# Antibody Fv variants against a maize pentatricopeptide repeat protein

The target was a pentatricopeptide repeat-containing protein from Zea mays: MISDAVLVLDRMPRQDTISWNSVISGCSSNGLNSEAIELFIRMWTQGQELDSVDSVTLLSVLPACAQSRYWFAGRVVHGYSVKTGLIGETSLANSLLDMYSNCSDW

The starting Fv, numbered sequentially along each chain, was: VH: QVQLVQSGAEVKKPGASVKVSCKASGYTSKYYEDSWVRQAPGQGLEWMGVILGESVPIYAQKLQGRVTMTTDTSTSTAYMELRSLRSDDTAVYYCARSEGEPMDVWGQGTTVTVSS VL: DIQMTQSPSSLSASVGDRVTITCRASEDIIDFLSWYQQKPGKAPKLLIYAADNLHTGVPSRFSGSGSGTDFTLTISSLQPEDFATYYCQQDLFGMTFGQGTKLEIK

Computed backbone of the complex, before any changes:
């Protein structure tokens, strides 16, 4: 399943923020939480600059973080939103608060 | 509380691979992350990577391409494989689990010695 | 990569002393900092997470403070069992340890 999404991204002539966000959002909205998080991590670790991750990226992956309750993934998203200034967007700040309120294991 | 028990010491030659296991026992949360950390003799701690639950690894950039981290949920065991070993890979290798706090449970360490 | 620099590299102190160890990040890491204690031949132990949260079971003589780039671990009244090496660790982007501070008996 994740390998199918990665294959689609690998075969695209250009891979830009909109393409990554669409696949992450698709995974997240279909309950594929680990897959959404892995795609976000690939976007992050493939040498993408901070400005390639935008508020739509973070909003797309946050529901997966909230439902999976992973420490590292949630903290990476939180850190990105602060370092990029995107935490000033009300929808992102509210989603981060929702993520933390759903975590009983934090 | 979960306890992490690691596989025994290994002696390897340069160019070989090593696979260290980390078995979890006792109570554990449904949501956890396993990190691998190594420590060369007389040196500090070096984070190698983390695996989120069952299948989402994140590797330290220095080790990208040489390391694979996996889990086997049927045996509650995490694995770290390091390939193309060099003498400077000689270290104690730790697994550490994050269950709501970062690396709050550690295995006992596995000594890996790489010598010709 | 975020570099973590600890000061001092080693420290000699007597039982009952107040000890302060500092950790500086190469960039703003908010409060994404943990402190670990390691005794010779043993695995590290978590002391403090998220800059100032004491891990369960850690004695109250340990405290953490700071945010941004400058962080401090304080031991208010040094005990014989506190002689160890202390590491800070950021978890904002990846996980990076400081080089360690060895605390020795004077």
């Amino acid at each position: 399943m994740i390998s199918d999404a990665v294959l689609v991204l690998d075969r695209m002539p250009r891979q830009d923020t909109i393409s990554w966000n669409s696949v992450i959002s698709g995974c997240s909205s279909n309950g594929l939480n680990s897959e959404a998080i892995e795609l976000f991590i690939r976007m992050w670790t493939q040498g993408q600059e901070l400005d390639s991750v935008d508020s739509v990226t973070l909003l797309s992956v946050l529901p997966a973080c909230a439902q999976s309750r992973y420490w590292f993934a949630g903290r990476v998203v939180h850190g990105y939103s602060v370092k990029t200034g995107l935490i000033g967007e009300t929808s992102l700040a509210n989603s981060l608060l929702d993520m933390y309120s759903n975590c009983s294991d934090w | 509380q979960v306890q992490l028990v690691q596989s025994g010491a290994e002696v390897k030659k340069p160019g070989a691979s090593v696979k260290v296991s980390c078995k979890a026992s006792g109570y554990t949360s449904k949501y956890y992350e396993d990190s691998w950390v190594r420590q060369a003799p007389g040196q500090g701690l070096e984070w190698m990577g983390v695996i989120l639950g069952e299948s989402v690894p994140i590797y330290a950039q220095k080790l990208q391409g040489r390391v694979t981290m996996t889990t086997d949920t049927s045996t509650s065991t995490a694995y770290m494989e390091l390939r193309s070993l060099r003498s400077d890979d000689t270290a104690v290798y730790y697994c550490a689990r994050s269950e709501g706090e970062p690396m709050d449970v550690w295995g006992q360490g596995t000594t890996v010695t790489v010598s010709s | 990569d975020i570099q973590m620099t600890q000061s001092p590299s080693s420290l000699s102190a007597s039982v009952g002393d107040r000890v302060t160890i500092t950790c500086r990040a190469s960039e703003d890491i908010i409060d994404f900092l943990s402190w670990y204690q390691q005794k010779p031949g043993k695995a590290p132990k978590l002391l403090i997470y998220a800059a100032d949260n004491l891990h369960t079971g850690v004695p109250s003589r340990f405290s953490g403070s700071g945010s941004g780039t400058d962080f401090t671990l304080t031991i208010s009244s040094l005990q014989p069992e506190d002689f160890a090496t202390y590491y800070c660790q950021q978890d904002l982007f990846g996980m990076t340890f400081g080089q360690g501070t060895k605390l020795e008996i004077k």

All structures and binding outcomes below were computed, and none was measured.

## Heavy-chain V56→D

The CDR-H2 swap V56→D ranked worse than the starting design. Valine had rested against target S34 and E38, whereas the aspartate variant could not be placed reliably. A negative charge beside E38 was probably unfavorable.

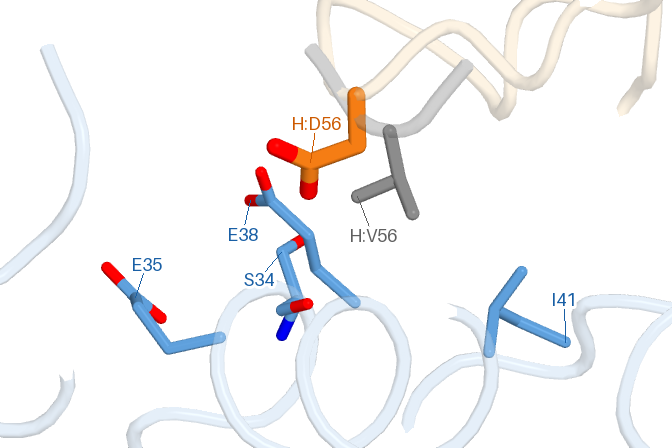
Heavy-chain V56→D, with the old side chain in gray, the new one in orange, and target S34, E35, E38 and I41 in blue. In every panel, a dashed line is a polar contact in that particular model; the discussion ignores those that don't recur across predictions.

## Light-chain F93→H

With F93→H in CDR-L3, the modelled interface deteriorated. Phenylalanine had nestled against target W44, Y80 and K83, and no dependable arrangement emerged with histidine. Its smaller, more polar ring may have been a poor match for those aromatic neighbors.

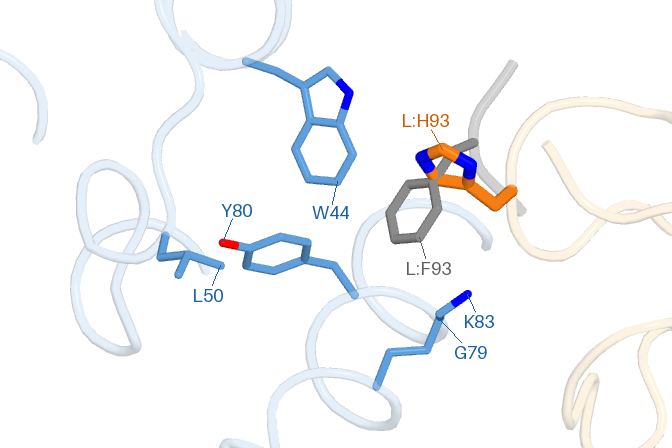
Light-chain F93→H beside target W44, Y80 and K83.

## Heavy-chain G100→V / light-chain E27→Q

This variant, changed in CDR-H3 and CDR-L1, ranked worse than the start. Heavy-chain G100 had only grazed target W71 and W106, while light-chain E27 had formed a salt bridge with target K83. The new geometry was uncertain. Glutamine removed the charge needed for that bridge and valine may have strained the loop, so either could have been responsible.

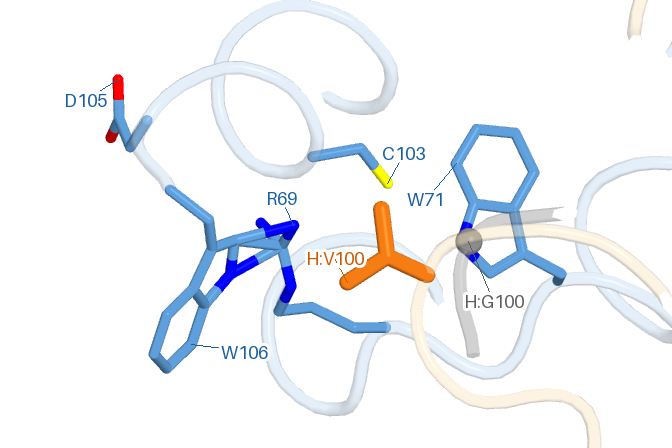
Heavy-chain G100→V near target R69, W71 and W106.

## Heavy-chain V56→E

The modelled interface deteriorated with V56→E in CDR-H2. Valine's contacts with target S34 and E38 gave way to an unresolved fit. Since both acidic side chains had now fared poorly despite their different lengths, repulsion from E38 or loss of nonpolar packing seemed the likely cause.

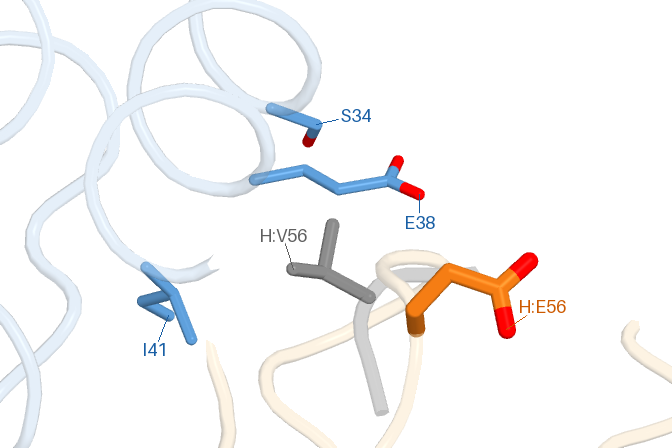
Heavy-chain V56→E with target S34, E38 and I41.

## Heavy-chain Y32→F / light-chain F32→W

These aromatic swaps in CDR-H1 and CDR-L1 left the ranking about the same and were not kept. Heavy-chain residue 32 skimmed target Y70 with or without its hydroxyl. Light-chain W32 retained phenylalanine's contacts with target R75 and H78 but traded G79 for Y100.

Elsewhere, light-chain F93 picked up target G79, and heavy-chain Y31 exchanged target R69 for Y70. The packing appeared to be redistributed without net benefit.

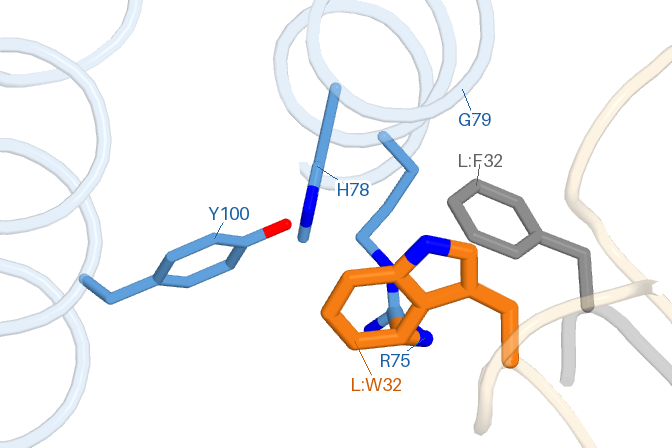
Light-chain F32→W among target R75, H78, G79 and Y100.

## Heavy-chain E33→L / light-chain F93→Q

Together, these CDR-H1 and CDR-L3 swaps ranked worse than the start. Heavy-chain E33 had lain against target Y70, W71 and F72 and hydrogen-bonded to the backbone of W71 and F72. Leucine could not make such bonds, and glutamine lacked the ring that light-chain F93 had set against target W44 and Y80. Either loss could have mattered, and the variant's own contacts were unclear.

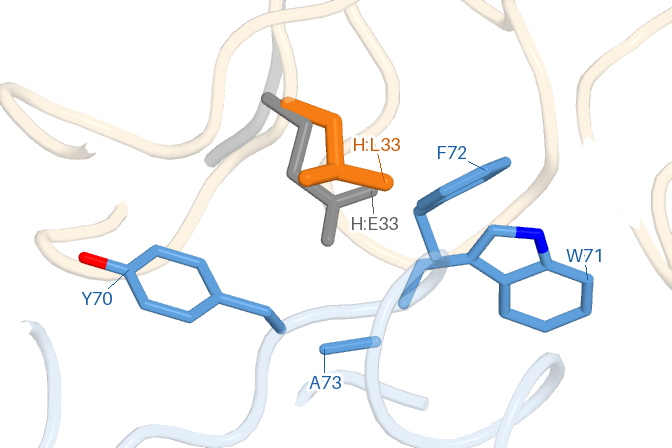
Heavy-chain E33→L, laid onto the earlier design's pose, beside target Y70, W71 and F72.

## Heavy-chain E33→Y / S55→N

Pairing E33→Y in CDR-H1 with S55→N in CDR-H2 made the modelled interface deteriorate, and the Fv had no trustworthy placement. Heavy-chain S55 had made no stable target contact, so suspicion fell on position 33, although it was not isolated. Bulky tyrosine probably could not reproduce the carboxylate's bonds to the backbone of target W71 and F72.

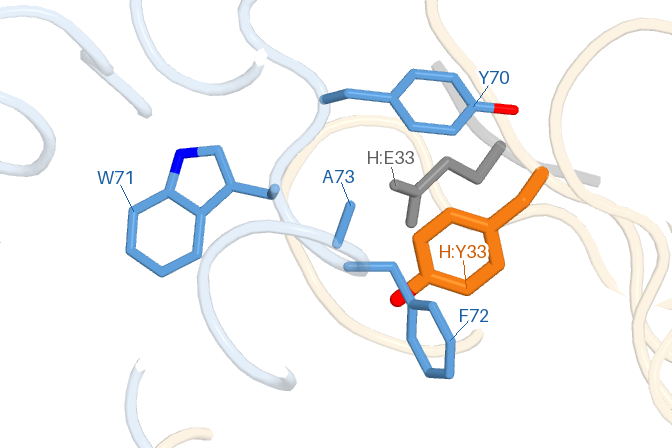
Heavy-chain E33→Y with target Y70, W71, F72 and A73.

## Heavy-chain S29→V / Y31→N

The CDR-H1 variant S29→V / Y31→N ranked about level with the start, which remained the best design so far. Serine had brushed target D105, and valine found no lasting partner. Tyrosine had touched target S68 and R69 and hydrogen-bonded to the Q67 backbone. Asparagine bonded to the target S68 backbone instead and lay against S68 and Y70, apparently an even exchange.

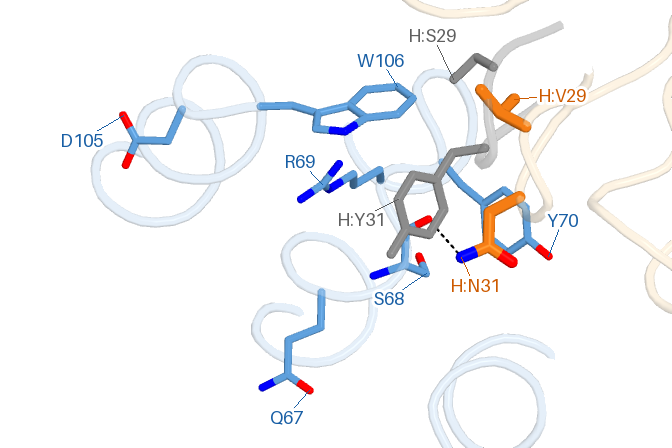
Heavy-chain S29→V / Y31→N near target Q67, S68, R69, Y70 and D105.

## Light-chain F32→H

F32→H in CDR-L1 ranked worse. Phenylalanine had covered target R75, H78 and G79, but the histidine variant's contacts could not be established. Given the tolerance for tryptophan earlier, this helical surface seemed to prefer a larger, more hydrophobic ring than histidine's.

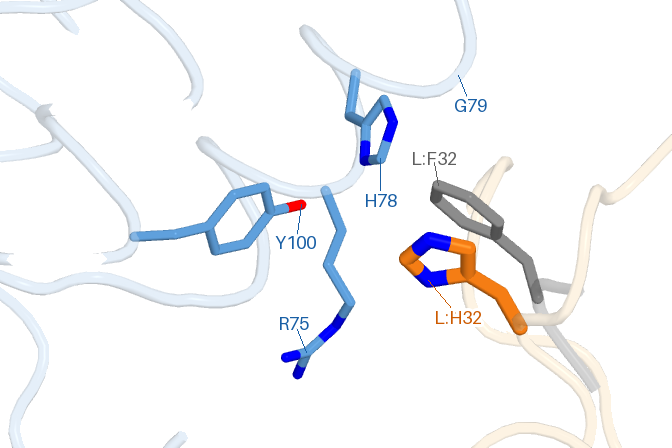
Light-chain F32→H beside target R75, H78, G79 and Y100.

## Light-chain F93→Y / G94→L

With F93→Y / G94→L in CDR-L3, the modelled interface improved, and this variant became the best design so far. Tyrosine kept the ring against target W44 and Y80 and added a hydrogen bond to W44, though it no longer leaned on K83. Leucine packed against target W44, where glycine had only skirted W44 and F72.

The backbone of light-chain D28 also lost its hydrogen bond to target K83. Fuller engagement of target W44 plausibly outweighed these losses, but neither swap could be credited alone.

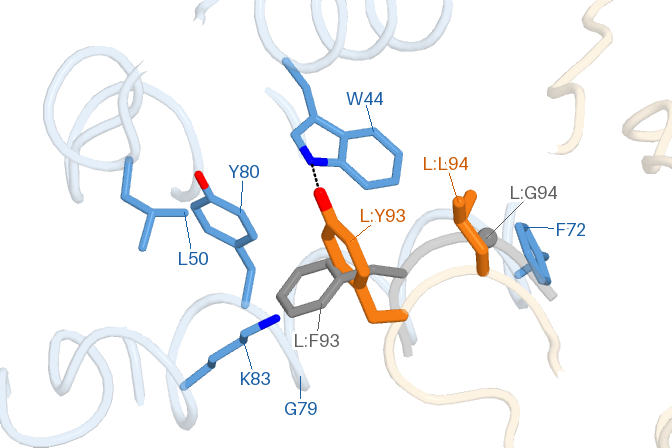
Light-chain F93→Y / G94→L with target W44, F72, Y80 and K83.

## Heavy-chain S55→G / light-chain F32→K

Against the best design so far, this CDR-H2 and CDR-L1 combination ranked worse. Heavy-chain S55 had lacked a steady partner, while light-chain F32 had rested on target R75 and H78. No clear docking emerged for the variant. Lysine removed the ring and may have been repelled by R75, although added flexibility from glycine could also have contributed.

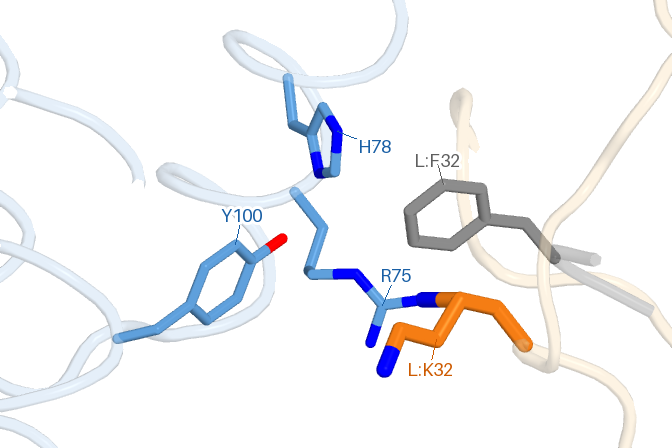
Light-chain F32→K near target R75, H78 and Y100.

## Light-chain I30→M / Y93→V

The modelled interface deteriorated sharply with I30→M in CDR-L1 and Y93→V in CDR-L3. Isoleucine had scarcely reached target V82, whereas tyrosine had engaged target W44 and Y80. The variant's orientation was doubtful, but valine offered neither tyrosine's reach nor its hydrogen bond to W44. That made it the likelier cause, without clearing methionine.

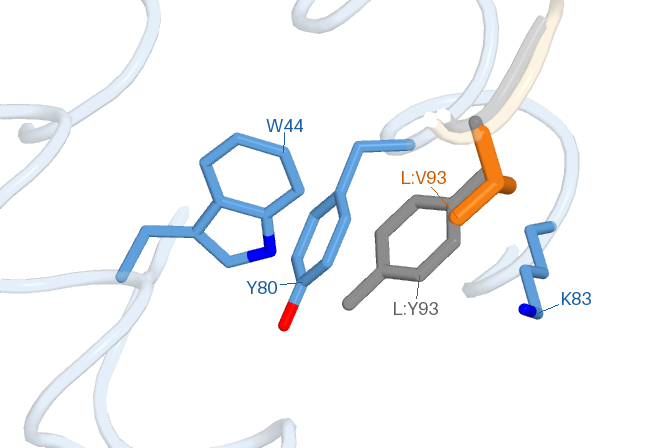
Light-chain Y93→V, superimposed on the earlier design's pose, with target W44, Y80 and K83.

## Light-chain I30→E

I30→E in CDR-L1 ranked better and was carried forward. A marginal contact with target V82 was replaced by a hydrogen bond to target H78, suggesting that a carboxylate made better use of this spot than a hydrocarbon did.

Contacts also changed farther away. Heavy-chain Y31 met target W71, and heavy-chain V56 reached target I37 and bonded through its own backbone to target Y70. Heavy-chain L52 lost touch with target F72.

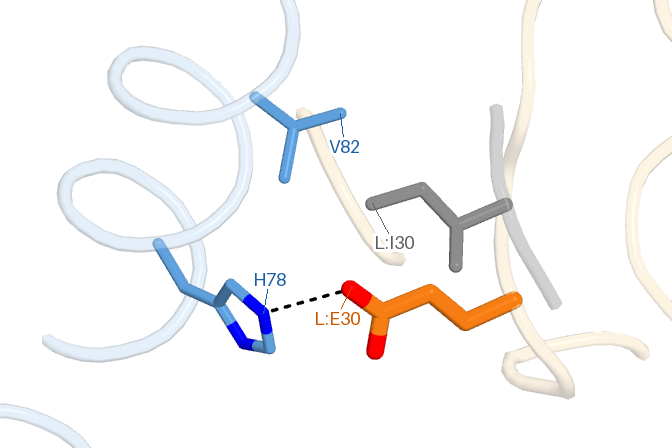
Light-chain I30→E beside target H78 and V82.

## Heavy-chain I58→F / light-chain H55→Y

These CDR-H2 and CDR-L2 swaps improved the modelled interface, and both joined the best design so far. Heavy-chain I58 had contacted target I41, W44, Y70, F72 and A73. Phenylalanine kept them all and extended to target I37 and V76, while heavy-chain Y31 lost target W71.

Light-chain residue 55 had no consistent target contact before or after. Better filling of the hydrophobic patch by phenylalanine was therefore the likelier explanation, though the swaps were not tried separately.

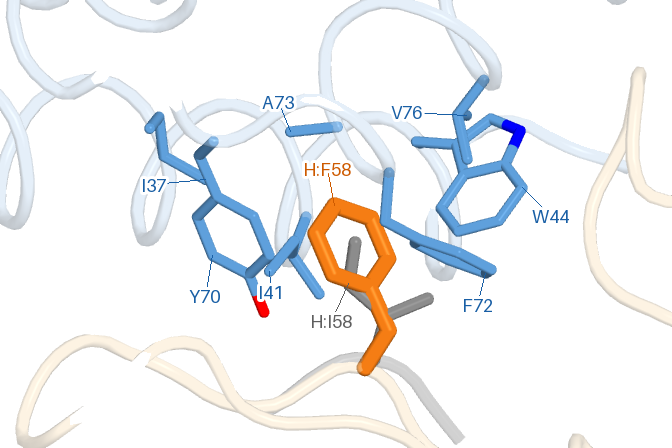
Heavy-chain I58→F among target I37, I41, W44, F72 and V76.

## Light-chain L92→N / Y93→N

The CDR-L3 variant L92→N / Y93→N ranked far worse. Leucine had lain against target H78 and G79, and tyrosine had by now spanned target W44, V76, G79, Y80 and K83, still hydrogen-bonded to W44. The asparagine variant could not be positioned with confidence. Short polar side chains probably left too much of this surface uncovered, though each swap's share was unknown.

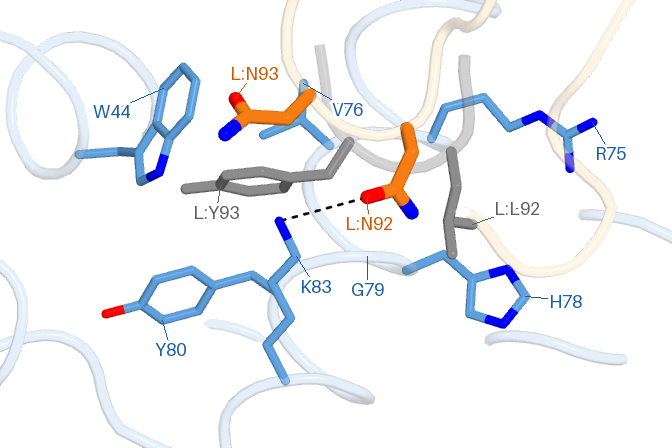
Light-chain L92→N / Y93→N with target W44, H78, G79, Y80 and K83.

## Light-chain E30→I

With the CDR-L1 reversion E30→I, the modelled interface deteriorated greatly. Isoleucine touched target H78 but could not hydrogen-bond to it, and the Fv shifted. Heavy-chain S55 lost target Y70, and heavy-chain V56 lost both target I37 and its backbone bond to Y70, while heavy-chain Y31 gained target S68. The glutamate, which was retained, appeared to help hold the whole Fv in position.

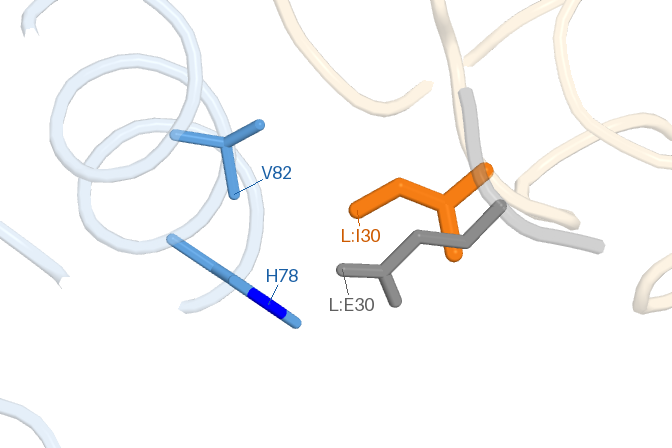
Light-chain E30→I near target H78 and V82.

## Heavy-chain L52→W

L52→W in CDR-H2 ranked worse and was not kept. Tryptophan preserved leucine's contact with target Y70 and added S68. However, heavy-chain S55 lost a hydrogen bond to target S34, and heavy-chain V56 and F58 both lost target I37. The bulky ring may have nudged its loop away from that target helix.

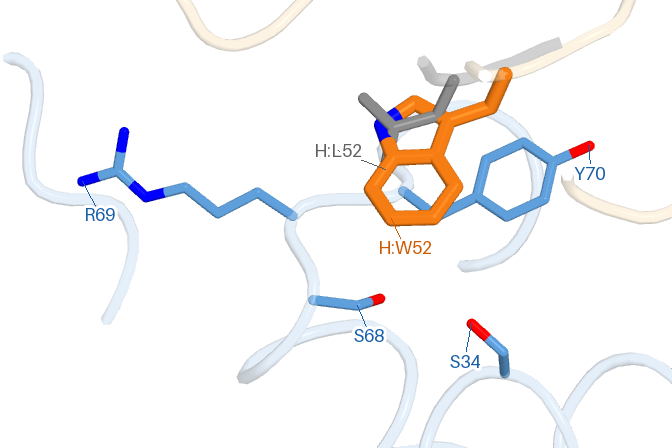
Heavy-chain L52→W beside target S34, S68, R69 and Y70.

## The resulting design

The best design overall was: VH: QVQLVQSGAEVKKPGASVKVSCKASGYTSKYYEDSWVRQAPGQGLEWMGVILGESVPFYAQKLQGRVTMTTDTSTSTAYMELRSLRSDDTAVYYCARSEGEPMDVWGQGTTVTVSS VL: DIQMTQSPSSLSASVGDRVTITCRASEDIEDFLSWYQQKPGKAPKLLIYAADNLYTGVPSRFSGSGSGTDFTLTISSLQPEDFATYYCQQDLYLMTFGQGTKLEIK

It carried heavy-chain I58→F and light-chain I30→E / H55→Y / F93→Y / G94→L. It ranked far better than the start, and its interface was predicted with moderate confidence.

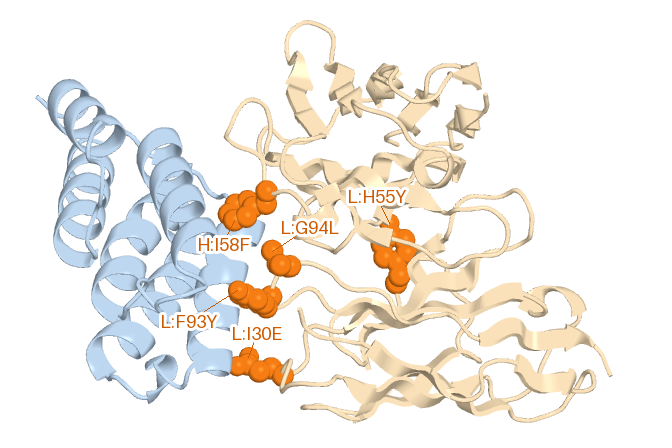
The whole final complex, with the target in pale blue, the Fv in pale orange, and side chains that differ from the start as orange spheres.

## What the predictions favored

The predictions favored broad nonpolar coverage of the target's helices. Heavy-chain F58 spanned the patch around target I37, I41, W44 and F72, and heavy-chain W47 and V50 and light-chain L94 and M95 also gathered around target F72. Light-chain positions 93 and 32 suited large aromatic rings, the former against target W44 and Y80 and the latter against target R75 and H78. Light-chain L92 added packing at target H78 and G79.

Acidic side chains fitted where they had specific partners. Light-chain E30 with target H78 had the clearest support, having been swapped alone in both directions. Heavy-chain E33 bonded to the backbone of target W71 and F72, and light-chain E27 and D91 formed salt bridges with target K83 and R75, respectively.

The predictions argued against acids at heavy-chain 56 near target E38 and tryptophan at heavy-chain 52, where valine and leucine fared better, and against histidine at light-chain 32 or 93. Paired swaps also cautioned against replacing heavy-chain E33, placing lysine at light-chain 32, or giving light-chain 92 and 93 small or amide side chains.